Researcher: The target is a winged helix-turn-helix transcriptional regulator from Halobacteria.

Target sequence: MNQSTDAVADLAPSAKLVYKVLEHHGQLTQKQIAEESLLPARTVRHALSELEDVDAVDERIHFADARQRLYELN

Starting nanobody sequence: DVQLVESGGGSVQAGGSLRLSCAASGRTGDAATMAWFRQAPGKEREFVVAIALSYGIASYADSVKGRFTISVDNAKDTVYLQMNSLKPEDTAVYYCAATIRVSPSSPGETYWGLGTQVTVSS

Predicted structure:
């Protein structure tokens, strides 16, 4: 069942854009998402929060740098 | 080599409209995202809009929502910004930007145009 895709369709355009960036790249940090999407950093943070609220993304600790988080689609 | 060329800038009175164009030349078939930014004198560069080209998903800054519309002509590798209901606060140099991948597995590289002036007078 692909609940996350249906729920993402109702989110803001910035959330859909971030979703597509992650779909293409797999795992990215917030900074990498902003670089790939050309969205402002605060817009990326809000988009990721919306995606997390619908369980469309997972957040993981970056193995090489624990101060960073990696994001990927569920 | 990739080049982005903006056009369509000019002077209008408040309430007027302009349409900006950004043409990509070179081998740009792999462009993932294109965006418009603007910079007024003495201010930092400000995000206006970004669009994911393959999916047509656009995200606008709050200051331009409902007034500006981005569109894409894939056949010409050109992106347009229709600017309606212009205000003096929209006066700026407008820059086109793009993330372009030379291969599917490569990270995108960001390219910038030289800018086009938009002046809105009251």
């Amino acid at each position: 069942m692909n609940q996350s895709t249906d729920a993402v369709a109702d989110l803001a355009p910035s959330a859909k854009l971030v979703y597509k960036v992650l779909e293409h790249h797999g795992q990215l940090t917030q900074k990498q998402i902003a670089e790939e999407s050309l969205l402002p950093a605060r817009t990326v943070r809000h988009a990721l929060s919306e995606l997390e609220d619908v369980d469309a993304v997972d957040e993981r600790i970056h193995f090489a740098d624990a101060r960073q988080r990696l994001y990927e689609l569920n | 080599d990739v080049q982005l060329v903006e056009s369509g800038g000019g002077s209008v009175q408040a309430g007027g409209s302009l349409r900006l164009s950004c043409a990509a030349s070179g081998r740009t078939g792999d462009a993932a995202t294109m965006a418009w930014f603007r910079q007024a004198p003495g201010k930092e560069r400000e995000f206006v809009v970004a669009i994911a080209l393959s999916y047509g998903i656009a995200s606008y800054a709050d200051s331009v929502k409902g007034r500006f519309t981005i569109s894409v002509d894939n056949a010409k590798d050109t992106v347009y910004l229709q600017m309606n209901s212009l205000k003096p606060e929209d006066t700026a140099v407008y820059y086109c930007a793009a993330t372009i991948r030379v291969s599917p597995s490569s990270p995108g590289e960001t390219y910038w145009g030289l800018g086009t002036q938009v002046t809105v007078s009251s």

Modeller: All structures and binding effects here are computed predictions, with no experimental test behind them.

Researcher: Numbering sequentially along each chain, what does I57Y in the nanobody's CDR2 do?

Modeller: It is predicted to be damaging. I57 lies against P13, K16, L17 and K20 on a target helix, whereas the tyrosine mutant cannot be placed reliably on the target. The ring may be too bulky for that spot. The starting design remains the incumbent.

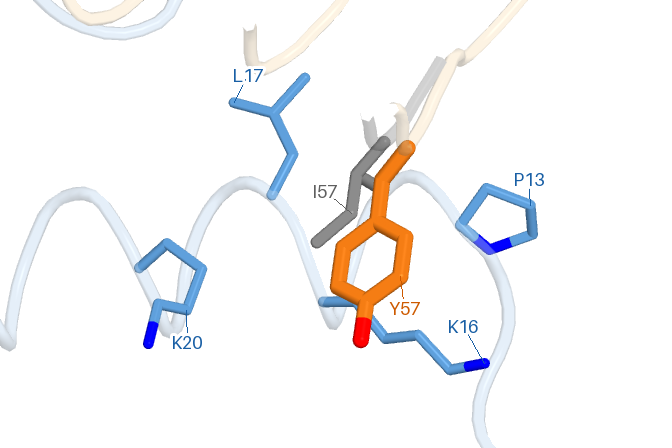
I57Y beside target P13, K16, L17 and K20, with the old side chain gray, the new one orange and target residues blue. In every panel, a dashed line is a polar contact in that particular model; the text follows the consensus of the predictions, so the two can differ.

Researcher: What about G108S in CDR3?

Modeller: This mutant is predicted to bind more tightly and becomes the incumbent. Glycine hydrogen-bonds to target E36 through its backbone, while serine uses its side chain, and binder T99 gains a hydrogen bond to the E36 backbone. These bonds apparently outweigh binder R101 losing its hold on target H24 and its salt bridge to E36.

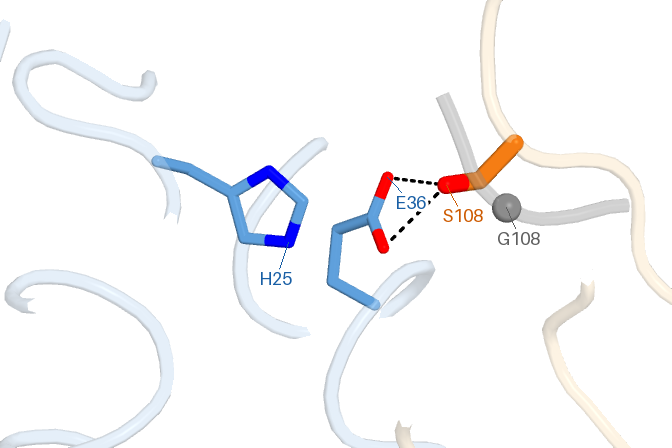
G108S with target H25 and E36.

Researcher: With S108 in place, how does I57L fare?

Modeller: Weaker binding is predicted, so isoleucine stays. Leucine still meets target K16 and L17 but loses K20, although binder F37 picks up target L38. The two side chains are similarly hydrophobic, which suggests that shape matters here.

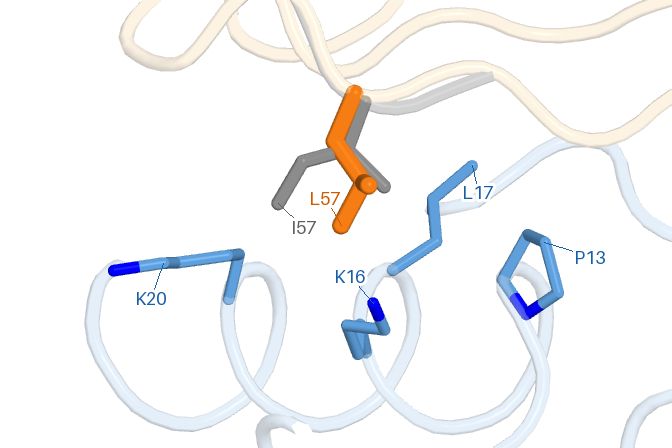
I57L with target P13, K16, L17 and K20.

Researcher: And I57Q+R101K+S108I, across CDR2 and CDR3?

Modeller: The combination is predicted to be severely damaging and is dropped. In the incumbent, I57 rests on target K16, L17 and K20, R101 grazes H25, and S108 hydrogen-bonds to E36. The mutant has no dependable bound arrangement. Losing a hydrophobic side chain at 57 or a hydroxyl at 108 could hurt, but the mutations' effects cannot be separated.

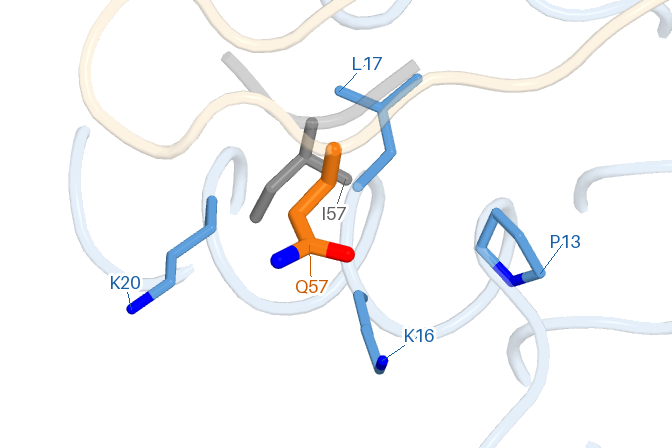
I57Q with target P13, K16, L17 and K20.

Researcher: What happens with T99A in CDR3?

Modeller: It is predicted to be advantageous and is carried forward. Threonine touches target E36 and L38 and hydrogen-bonds to the E36 backbone, while alanine keeps only the L38 contact. However, binder S108 adds a backbone hydrogen bond to E36, and binder T110 reaches L38. The smaller residue may let the surrounding loop settle closer.

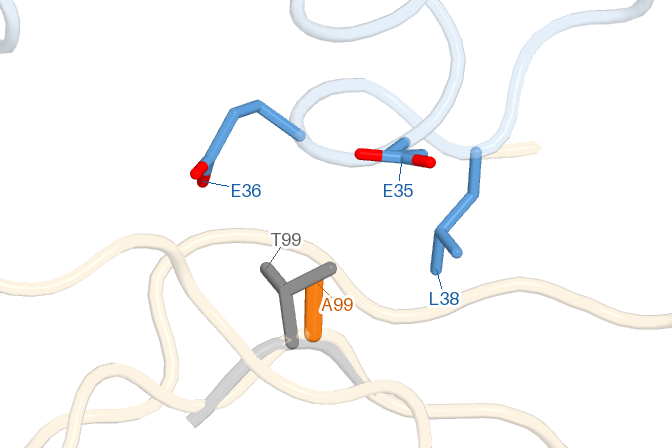
T99A with target E35, E36 and L38.

Researcher: How does A35S in CDR1 compare with that incumbent?

Modeller: It is predicted to bind more weakly, so A35 stays. Both residues sit against target L38, and the contacts alone don't explain the difference. One possibility is that the hydroxyl gives up water beside the nonpolar leucine without finding a replacement hydrogen bond.

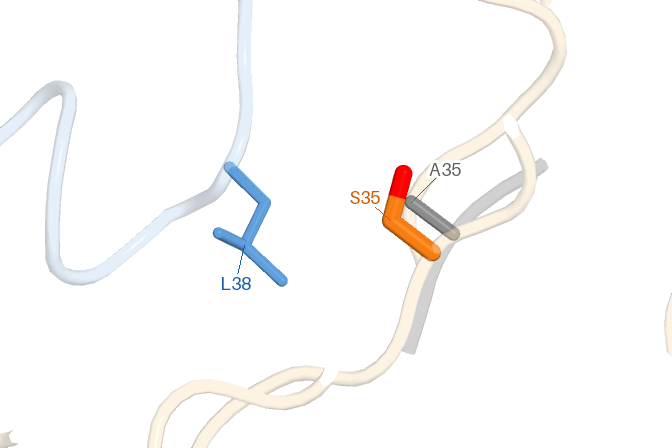
A35S with target L38.

Researcher: And A35H at the same position?

Modeller: That is predicted to be highly damaging and is set aside. Alanine's methyl group fits against target L38, but with histidine no convincing complex emerges. A much larger, polar ring probably cannot be accommodated there.

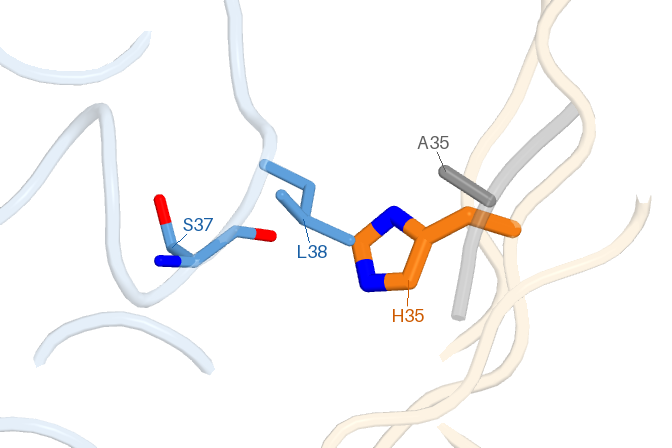
A35H with target S37 and L38.

Researcher: What does T33A, also in CDR1, do?

Modeller: The prediction is weaker binding, and T33 is retained. Alanine preserves the contacts with target S37 and L38 but lacks the hydroxyl that hydrogen-bonds to the E36 backbone. Elsewhere in the binder, A50 gains contact with L38 and T110 loses it. The missing hydrogen bond is the likeliest cost.

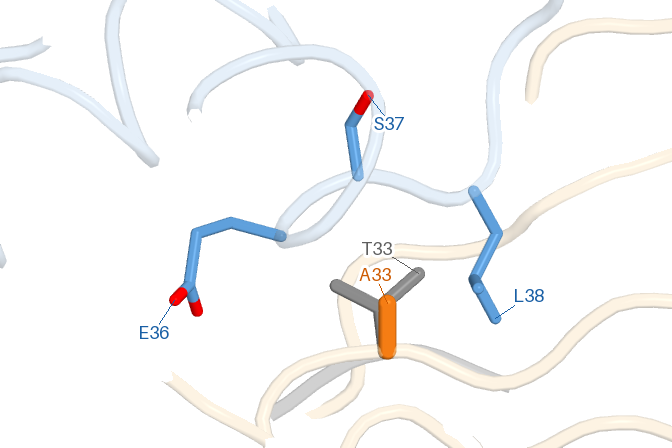
T33A with target E36, S37 and L38.

Researcher: How about S59R in CDR2?

Modeller: This mutant is predicted to bind far more weakly and is discarded. Serine nestles against target P13 and S14, while arginine leaves the binding mode uncertain. The start of that target helix may offer too little room for a long, charged side chain.

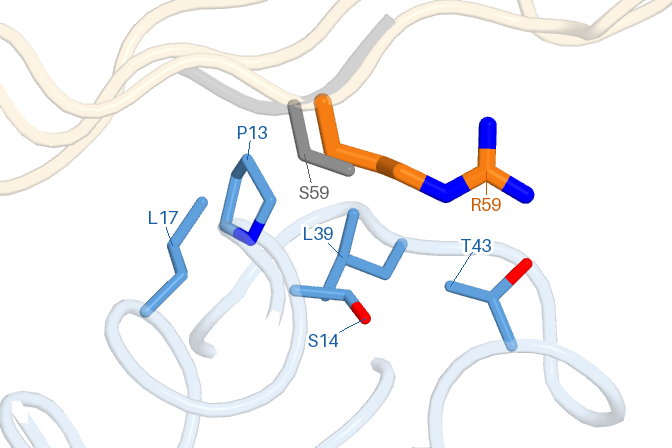
S59R with target P13, S14, L17, L39 and T43.

Researcher: What is the effect of Y55D in that loop?

Modeller: It is predicted to be tolerated, with no clear change, so the incumbent keeps Y55. Tyrosine leans on target K20, and aspartate forms a salt bridge with it instead. Lysine offers both a hydrocarbon stem and a charged tip, and the two ways of engaging it seem about equally useful from this position.

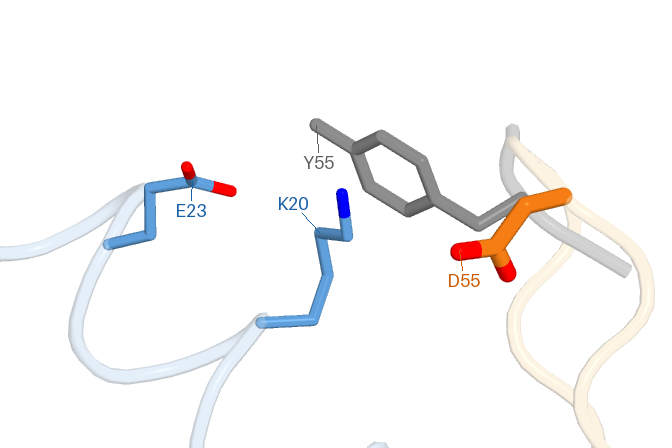
Y55D with target K20 and E23.

Researcher: And A52L, also in CDR2?

Modeller: Tighter binding is predicted, making this the incumbent. Alanine only brushes target L17, whereas leucine makes fuller contact with both L17 and K20. The longer hydrophobic side chain plausibly fills spare space against the helix, enough to offset binder S59 losing touch with target P13.

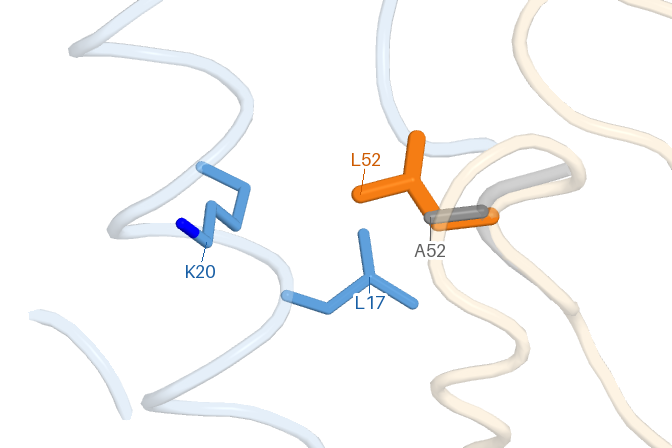
A52L with target L17 and K20.

Researcher: What comes of T33A+L52R+I57T, spanning CDR1 and CDR2?

Modeller: It is predicted to be very damaging, and none of it is kept. The incumbent's T33 engages target E36, S37 and L38, while L52 and I57 together cover P13, K16, L17 and K20. The mutant cannot be positioned with any certainty. T33A is already unfavorable alone in an earlier background, and arginine near the target's lysines may add repulsion, but each mutation's share is unknown.

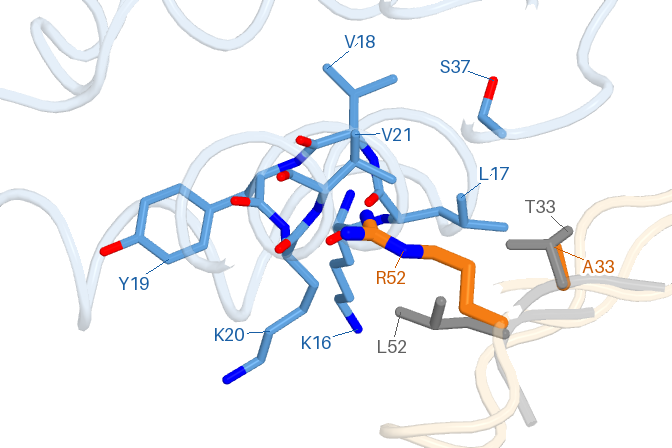
L52R and T33A, with the mutant laid onto the earlier design's pose, beside target residues including K16, L17, K20, V21 and S37.

Researcher: Returning to position 59, what about S59A?

Modeller: Predicted binding is essentially unchanged, and S59 stays. Serine now contacts target S14, and alanine contacts both S14 and P13. Taken with the arginine result, this suggests that small size matters more here than the hydroxyl.

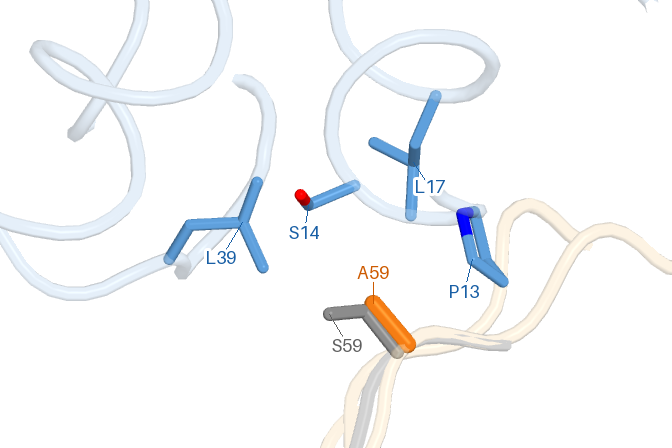
S59A with target P13, S14, L17 and L39.

Researcher: How does the neighboring A58L fare?

Modeller: It is predicted to bind much more weakly, so alanine remains. Either residue only skims target P13. Nearby, binder I57 trades target P13 for K20, and farther off, binder R101 loses target H25. Those shifts don't readily explain so large an effect, though leucine might disturb how CDR2 sits.

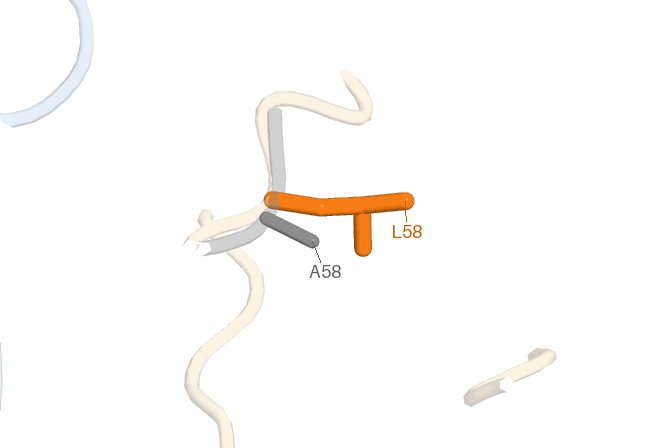
A58L, with no target residue close enough to be drawn.

Researcher: What does I57P do?

Modeller: It is predicted to be damaging and is not adopted. Proline retains target K16 and L17 but gives up P13. Binder L52 also loses target L17, and binder T110 loses L38. Proline is shorter than isoleucine and constrains the backbone, which could explain why the changes spread.

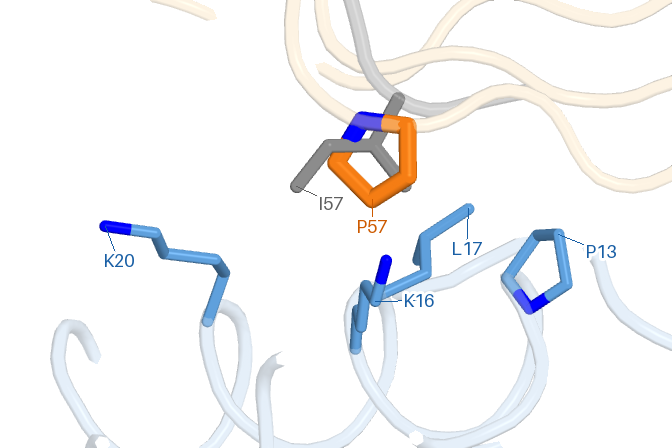
I57P with target P13, K16, L17 and K20.

Researcher: And G56R, next to it in CDR2?

Modeller: That mutation is predicted to be tolerated but brings no advantage, so the incumbent stands. Neither glycine nor arginine makes lasting contact with the target. The added side chain presumably points into solvent, where its size and charge matter little.

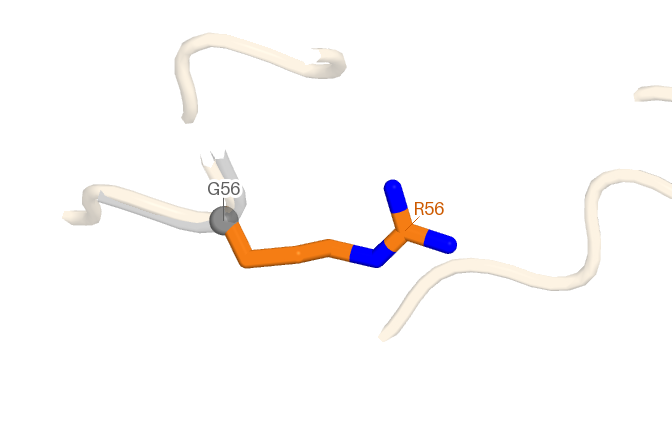
G56R, with no target residue near enough to show.

Researcher: What happens with L52E?

Modeller: Far weaker binding is predicted, and L52 is kept. Glutamate still touches target L17 but loses leucine's contact with K20 and forms no salt bridge to it. Binder T110 also loses target L38. A charge is probably costly against this hydrophobic patch, even with a lysine nearby.

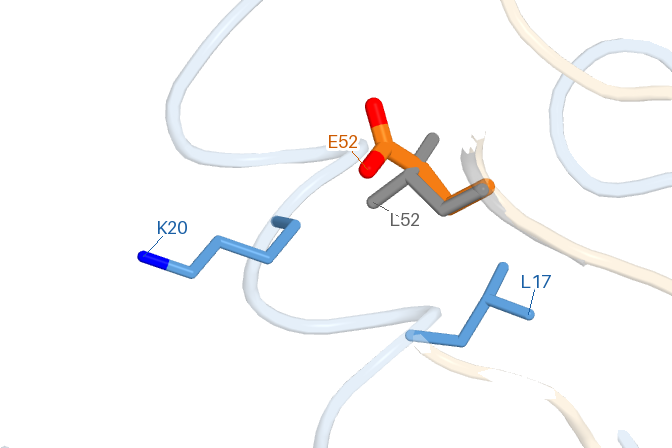
L52E with target L17 and K20.

Researcher: How about A31L+I100T+V102R, in CDR1 and CDR3?

Modeller: Together they are predicted to be advantageous, and all three enter the incumbent. None of the original residues consistently touches the target. L31 still doesn't, and T100 only grazes target E36, but R102 lies against target H25 and Q32 and hydrogen-bonds to E36 through its own backbone. Binder A32 and A99 gain contact with E36, and binder R101 with target H24. In exchange, binder S108 loses its hydrogen bonds to E36, and I57 loses target P13. R102 shows the most visible change, but no mutant isolates it, so the credit belongs to the set.

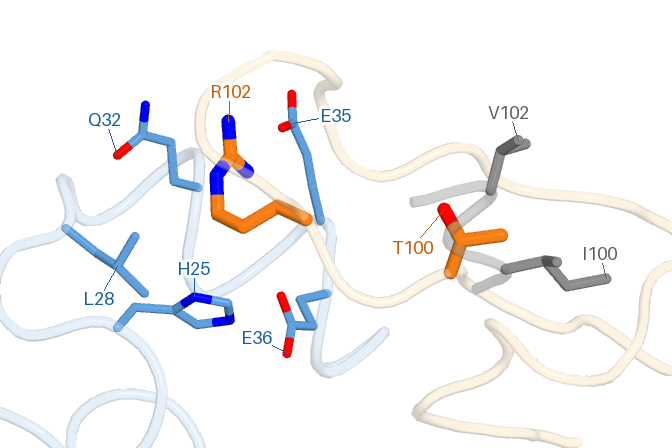
V102R and I100T, with the old binder laid onto the new pose, beside target H25, L28, Q32, E35 and E36.

Researcher: On that background, what does S108D do?

Modeller: It is predicted to bind more weakly, so serine stays. Both residues lie against target E35 and E36, but aspartate brings a negative charge close to those glutamates. Repulsion probably outweighs its new hydrogen bond to the E36 backbone and the contact that binder R101 gains with E36.

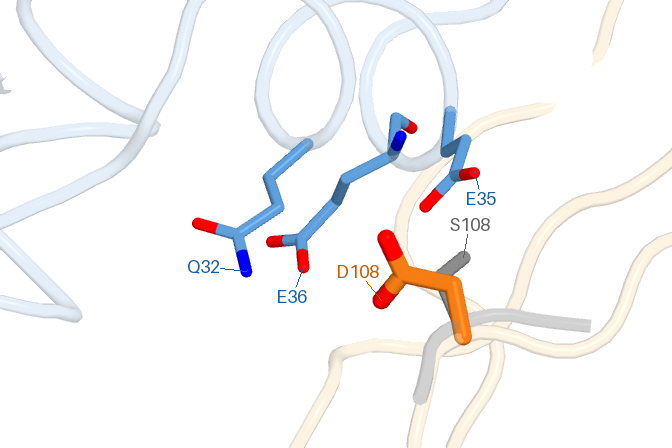
S108D with target Q32, E35 and E36.

Researcher: Which design comes out best overall?

Modeller: The one carrying A31L+A52L+T99A+I100T+V102R+G108S. It is predicted to bind far more tightly than the starting nanobody, and its interface is modelled with confidence.

Final sequence: DVQLVESGGGSVQAGGSLRLSCAASGRTGDLATMAWFRQAPGKEREFVVAILLSYGIASYADSVKGRFTISVDNAKDTVYLQMNSLKPEDTAVYYCAAATRRSPSSPSETYWGLGTQVTVSS

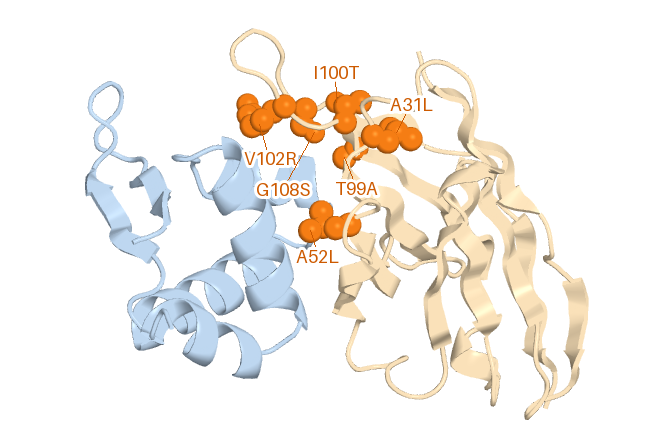
The whole final complex, with the target pale blue, the binder pale orange and side chains that differ from the start as orange spheres.

Researcher: What does this target want from a binder?

Modeller: Along the target helix from P13 to V21, the predictions favor well-fitted hydrophobic side chains. Binder L52 covers L17, K20 and V21, while I57 meets K16 and L17 and is preferred over leucine, tyrosine or proline. Binder position 55 can engage K20 with tyrosine or aspartate, and position 59 suits a small residue such as serine or alanine.

Around target E36 to P40, they favor compact residues and hydrogen bonds. Binder T33 bonds to the E36 backbone, A35 and A99 sit against L38, and A32 and S108 also touch E36. Framework F47 covers L39 and P40, though no mutant probes it. In CDR3, R101 hydrogen-bonds to target H24, and R102, favored in company with L31 and T100, spans H25, Q32 and E36.

The predictions argue against acidic residues at binder positions 52 and 108, polar or larger ones at 35, bulk at 58 or 59, and removing the hydroxyl at 33.